User: Which surface does this nanobody cover on its target, a DUF3572 domain-containing protein from Erythrobacteraceae?

Target: MGDKYSYEKAFTIPQPPDSRFEDNSLSAQTLALAAIGWLVGDAERAERYMAMTGLDPDALRNGLADDAVLASILEFLTNYEPDLIKAAEALATTPEEIVAAHQELAQ

Starting nanobody: EVQLVESGGGLVQPGRSLTLSCAASGFTVGINIMGWYRQAPGKQRELVAAILGDGRGAADSVKGRFTISRDNAKNSIYLQMNSLRPEDTALYYCAALVRRGVIRAYWGQGTQVTVSS

Reply: It covers a mostly helical, largely hydrophobic patch that includes target Leu33, Ala34, Trp38, Leu64 and Ala90. All structures and binding outcomes here are computed, not measured. Numbering is sequential along each chain, without an antibody scheme, and residues are the binder's unless marked as the target's.

User: What does the first trial, p.Ala50Phe, do?

Reply: Predicted affinity is far lower. Ala50 in CDR2 rests against target Leu33 and Leu64, while the variant has no reliable pose. The ring probably does not fit.

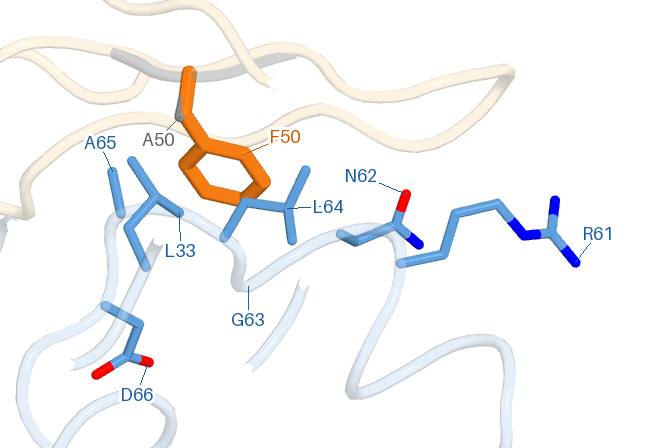
Close-up of p.Ala50Phe on the earlier pose, with the old side chain gray, the new one orange and target residues, including Leu33 and Leu64, blue. Throughout, dashed lines are the polar contacts of just the one model drawn; the text goes by what most predictions agree on, which may be fewer bonds.

User: And p.Ala50Met?

Reply: It also gives far lower predicted affinity. Methionine is flexible and hydrophobic, yet no dependable complex emerges, suggesting little room beside target Leu33 and Leu64.

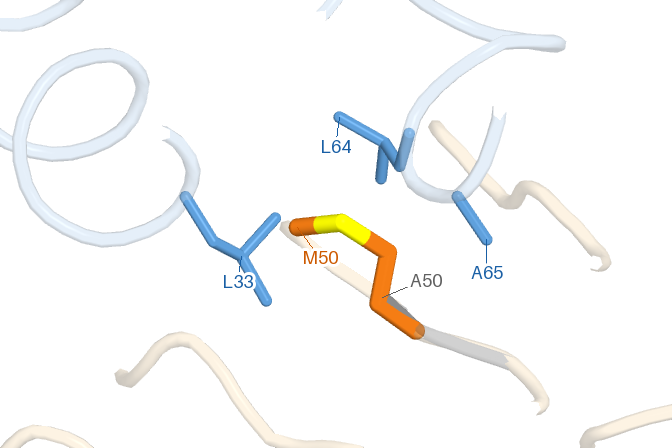
Overlay of p.Ala50Met near target Leu33, Leu64 and Ala65.

User: What about p.Ala50Asp?

Reply: Again predicted affinity is much lower, and the binder's placement is uncertain. Aspartate would likely bury a charge where alanine's methyl meets the target leucines.

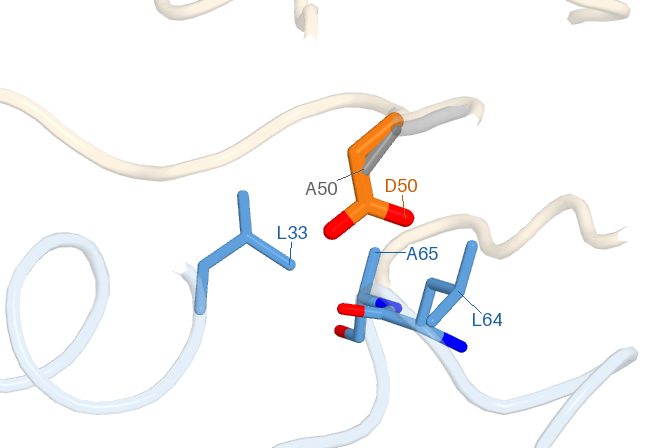
Overlay of p.Ala50Asp near target Leu33, Leu64 and Ala65.

User: How does p.Gly57Leu + p.Ala58Pro + p.Ala59Ser fare?

Reply: Its predicted affinity is far lower. The original CDR2 residues all graze target Ala65, and the variant cannot be placed reliably. Losing glycine or adding proline could strain the backbone, but their effects are not separated.

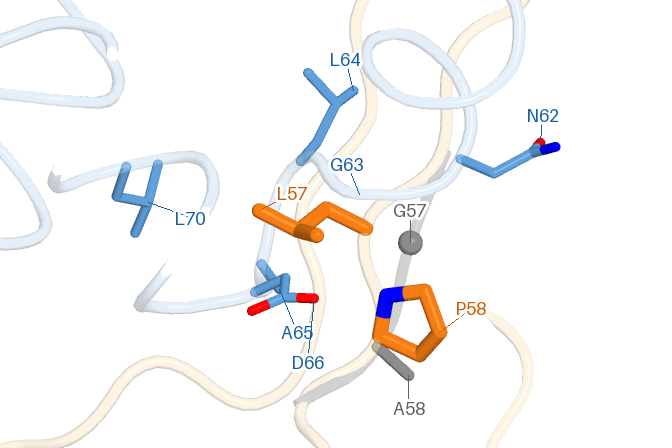
Overlay of p.Gly57Leu + p.Ala58Pro near target Asn62, Leu64 and Ala65.

User: What happens with p.Arg99Lys?

Reply: Predicted affinity is higher, making this the best design so far. Arg99 in CDR3 only brushes target Trp38, and lysine keeps the charge without a lasting contact, so the contacts do not explain the gain.

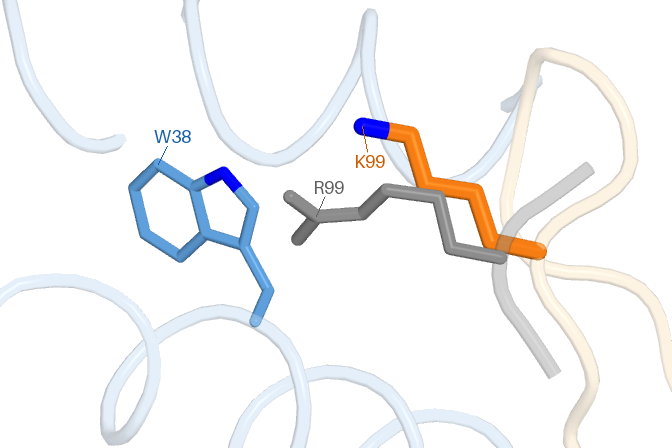
Close-up of p.Arg99Lys with target Trp38.

User: Keeping Lys99, what about p.Arg56Lys + p.Ile103Val + p.Ala105Glu?

Reply: The predicted affinity is far lower. Positions 56 and 103 keep their backbone hydrogen bonds to target Arg61 and Ala90, and Glu105 now leans on target Leu26. However, Val103 loses target Trp38, the pose shifts, and Ile33 loses target Ile36. Reduced hydrophobic packing may contribute.

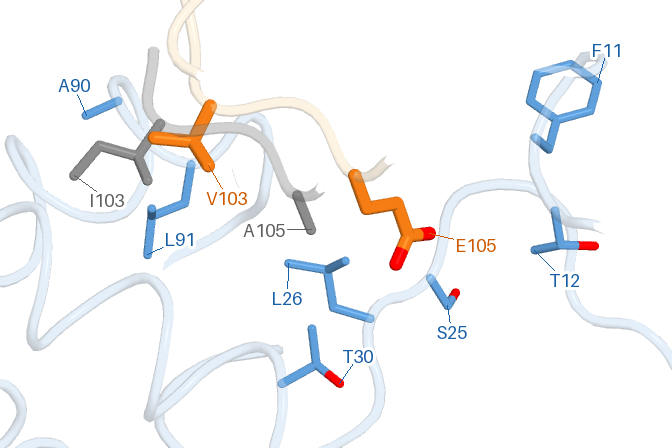
Close-up of p.Ile103Val + p.Ala105Glu with target Leu26, Ala90 and Leu91.

User: And p.Ala58Ile + p.Ala59Trp + p.Ala105Lys?

Reply: This trial yields much lower predicted affinity. The alanines lie lightly against target Ala65 or, for Ala105, target Leu26 and Thr30. Enlarging all three leaves no trustworthy pose, possibly through crowding.

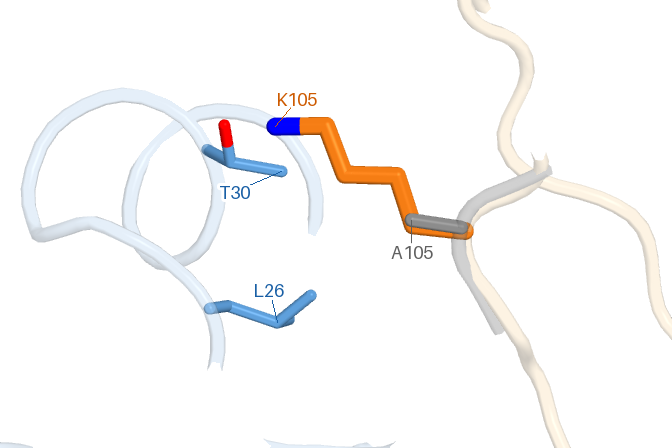
Overlay of p.Ala105Lys near target Leu26 and Thr30.

User: What does p.Gly55Gln + p.Gly57Leu + p.Ala105Tyr do?

Reply: It leaves predicted affinity far lower. Both glycines skim target Arg61 and Leu64, and the new contacts are uncertain. CDR2 may need glycine's compactness, although Tyr105 could also be responsible.

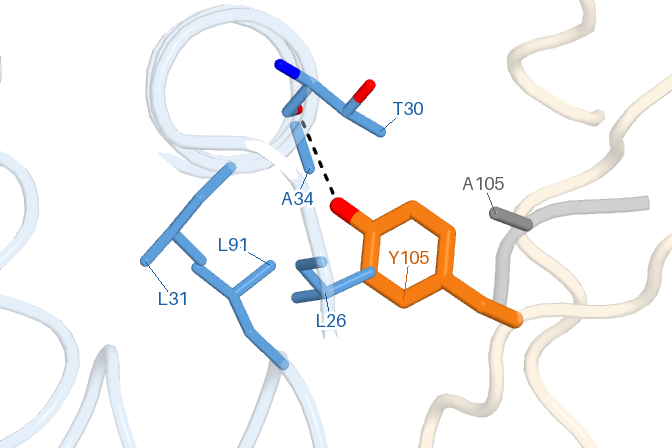
Close-up of p.Ala105Tyr with target Leu26, Thr30 and Ala34.

User: How about p.Ala50Ile + p.Gly55His + p.Gly57Lys?

Reply: Predicted affinity comes out far lower. Three small residues near target Leu64 become bulky, and no clear binding mode remains. That fits the earlier results at position 50 without isolating it.

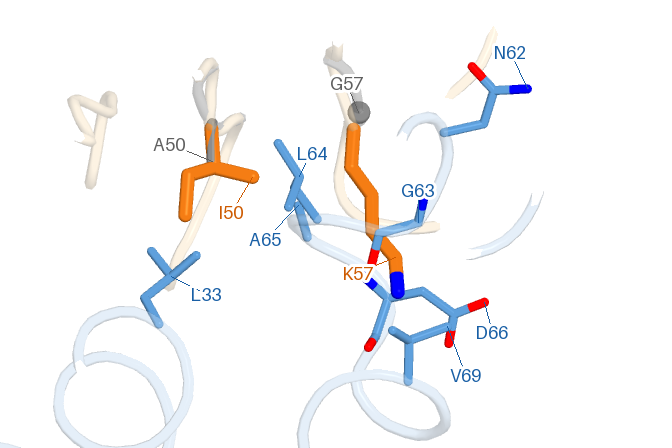
Overlay of p.Ala50Ile + p.Gly57Lys near target Leu33, Asn62 and Leu64.

User: What about p.Ile103Val alone?

Reply: Predicted affinity is lower. Valine retains the backbone hydrogen bond to target Ala90 and contact with target Leu91, but loses target Trp38. Isoleucine's extra carbon probably helps it reach that aromatic ring.

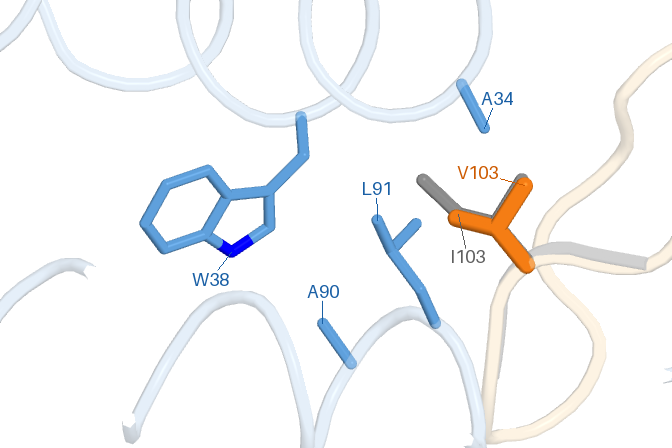
Close-up of p.Ile103Val with target Trp38, Ala90 and Leu91.

User: And p.Leu52Ile + p.Gly55Glu + p.Gly57Tyr?

Reply: Far lower predicted affinity results. Leu52 sits loosely by target Val40 and Leu64, and the variant finds no convincing pose. Replacing the glycines is again a plausible but unproven cause.

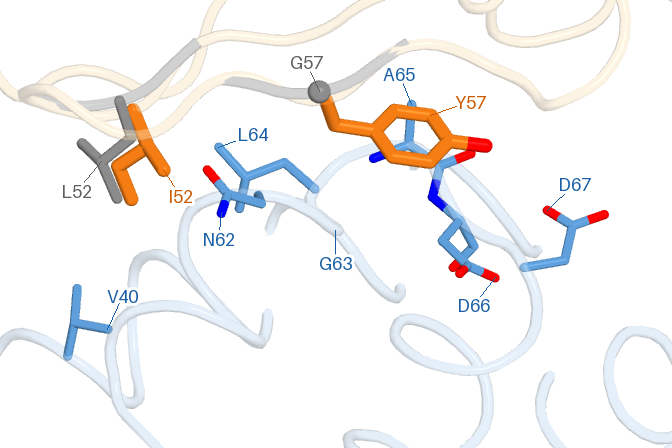
Overlay of p.Leu52Ile + p.Gly57Tyr near target Val40, Asn62 and Leu64.

User: What does p.Leu97Phe do?

Reply: It gives higher predicted affinity and is carried forward. This CDR3 residue keeps target Leu33 and Ala34 and adds target Thr30. As the pose shifts, Leu52 meets target Arg61 and Arg56 gains a backbone hydrogen bond to target Asn62. The benefit may come from the broader ring or from the repositioning.

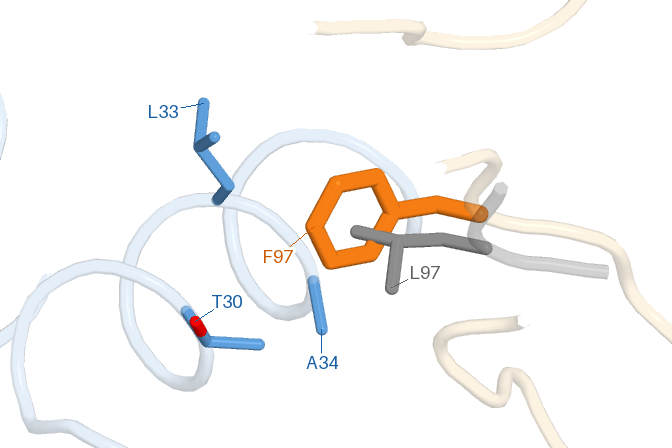
Close-up of p.Leu97Phe with target Thr30, Leu33 and Ala34.

User: How does p.Gly30Arg + p.Leu52Phe + p.Val102Thr fare?

Reply: Its predicted affinity is higher, so all three join the best design so far. Phe52 keeps target Arg61 and adds target Val40 and Leu64. Thr102, like the similarly shaped valine, contacts target Ala90 and Ala92, while position 30 in CDR1 still has no stable contact. The pose moves, with Ile33 gaining target Leu64 and Ile103 losing target Leu91. Phe52's wider hydrophobic coverage could explain the gain, but no trial isolates it.

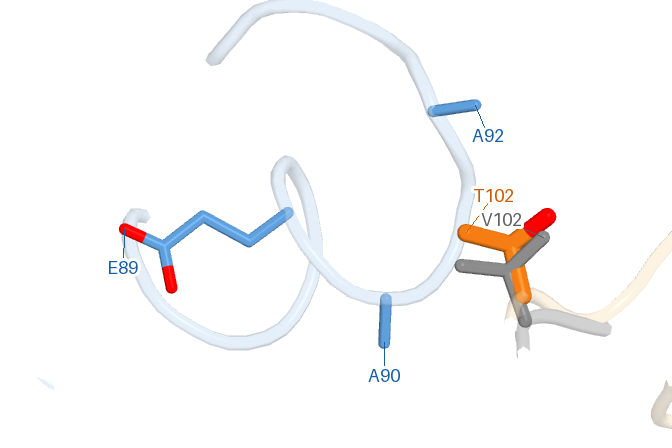
Close-up of p.Val102Thr with target Glu89, Ala90 and Ala92, the old binder overlaid on the new pose.

User: And p.Ala58Trp?

Reply: Here predicted affinity is lower. Tryptophan, like alanine, merely grazes target Ala65, so its bulk adds no packing. The contacts leave the loss unexplained.

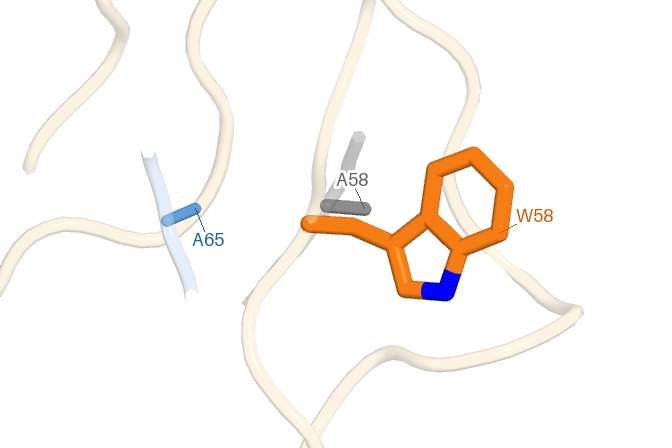
Close-up of p.Ala58Trp with target Ala65.

User: What about p.Gly57Gln + p.Ile103Glu + p.Arg104Met?

Reply: Predicted affinity is much lower, with no reliable pose. Gly57 lies near target Asn62, Arg104 has no steady partner, and Ile103 nestles against target Ala34 and Trp38. A charge probably suits that nonpolar spot poorly, though the other replacements may contribute.

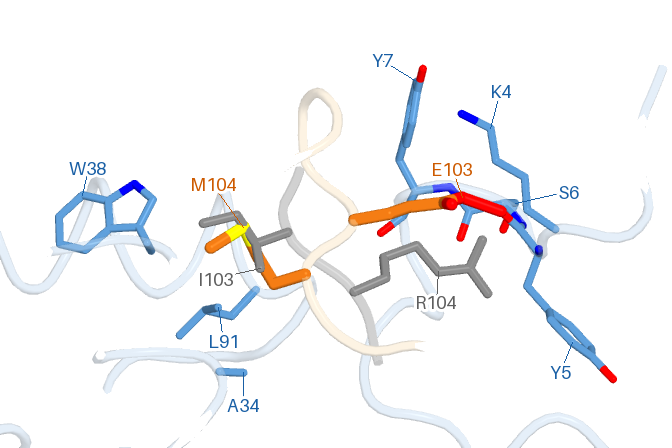
Close-up of p.Ile103Glu + p.Arg104Met with target Ala34, Trp38 and Leu91.

User: What happens with p.Phe97Ile?

Reply: Predicted affinity is about unchanged, and Phe97 stays. Isoleucine holds target Leu33 and Ala34 but loses target Thr30, while a shift returns Ile103 to target Leu91. These changes may offset each other, and an aromatic ring seems unnecessary.

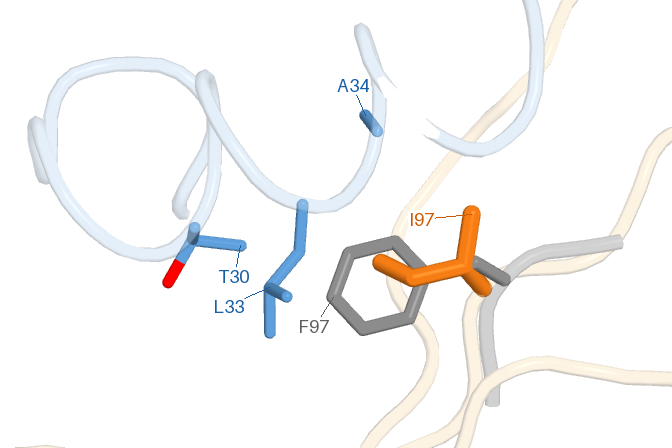
Close-up of p.Phe97Ile with target Thr30, Leu33 and Ala34.

User: And p.Phe97Glu?

Reply: That makes predicted affinity far lower. Glutamate also keeps target Leu33 and Ala34 and loses target Thr30, so charge against a hydrophobic surface is the likely problem. In the shifted pose, Phe52 loses target Arg61 and Leu64, and Ile33 loses the latter too. New contacts from Ile33 and Ala50 to target Leu33, and Arg45 to target Leu26, apparently do not compensate.

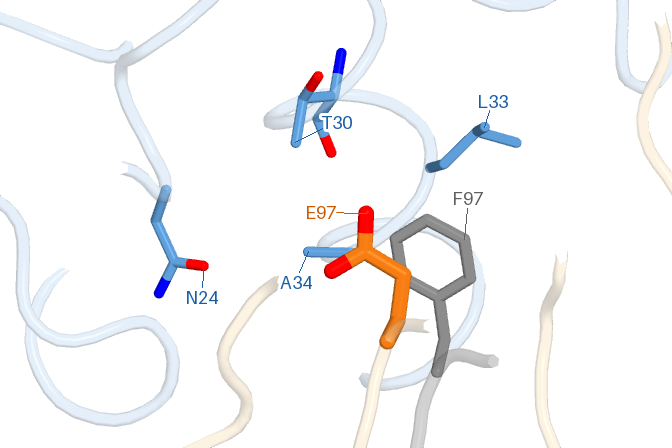
Close-up of p.Phe97Glu with target Thr30, Leu33 and Ala34.

User: How about p.Ile33His + p.Arg56Thr + p.Ala58Leu?

Reply: Predicted affinity is far lower. Ile33 in CDR1 presses against target Ile36 and Leu64, Arg56 bonds to target Asn62, and Ala58 brushes target Ala65, whereas the variant's contacts are uncertain. Polar histidine may suit that hydrophobic patch poorly, but its effect is not isolated.

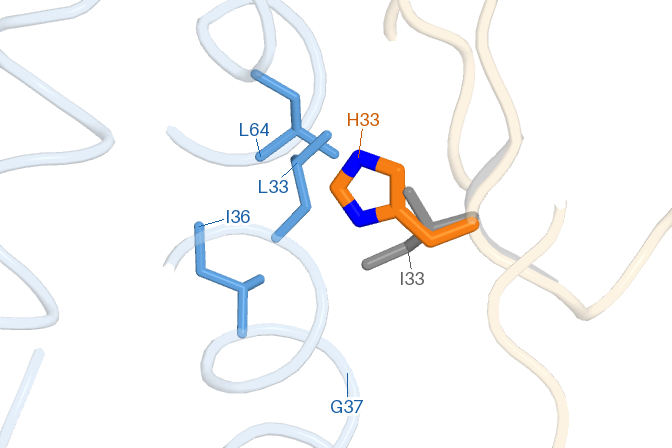
Overlay of p.Ile33His near target Leu33, Ile36, Gly37 and Leu64.

User: Which design is best overall?

Reply: The one carrying p.Gly30Arg + p.Leu52Phe + p.Leu97Phe + p.Arg99Lys + p.Val102Thr. Its predicted affinity is far higher than the starting nanobody's, and its interface is confidently modelled.

Sequence: EVQLVESGGGLVQPGRSLTLSCAASGFTVRINIMGWYRQAPGKQRELVAAIFGDGRGAADSVKGRFTISRDNAKNSIYLQMNSLRPEDTALYYCAAFVKRGTIRAYWGQGTQVTVSS

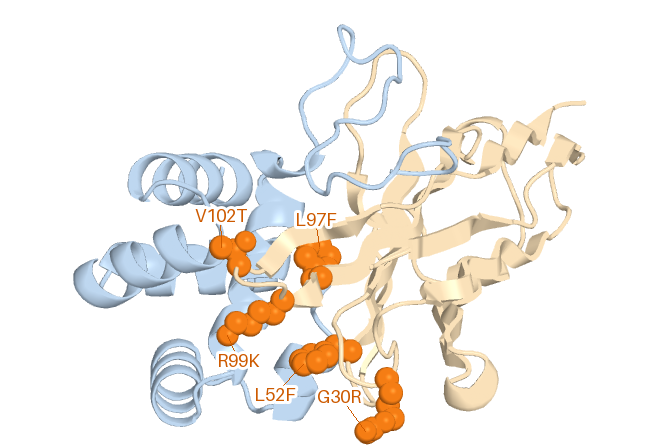
The whole final complex, with the target pale blue, the binder pale orange and side chains that differ from the start as orange spheres.

User: What does this target want from a binder?

Reply: The predictions favor a hydrophobic residue at 97, either phenylalanine or isoleucine, over target Leu33 and Ala34. At 103 they favor isoleucine, which reaches target Trp38 while its backbone bonds to target Ala90. The best design also sets Ile33 and Phe52 around target Leu64, Thr102 by target Ala92 and Arg56 by target Asn62, although none is tested alone. In the unchanged framework, Tyr37 and Leu47 hydrogen-bond to target Thr30 and Gln29, respectively.

The predictions also favor keeping alanine at 50 and 58 and, less certainly, glycine at 55 and 57, which change only in combinations. They argue against bulk at those small positions, shortening Ile103, and placing negative charge against the hydrophobic patch.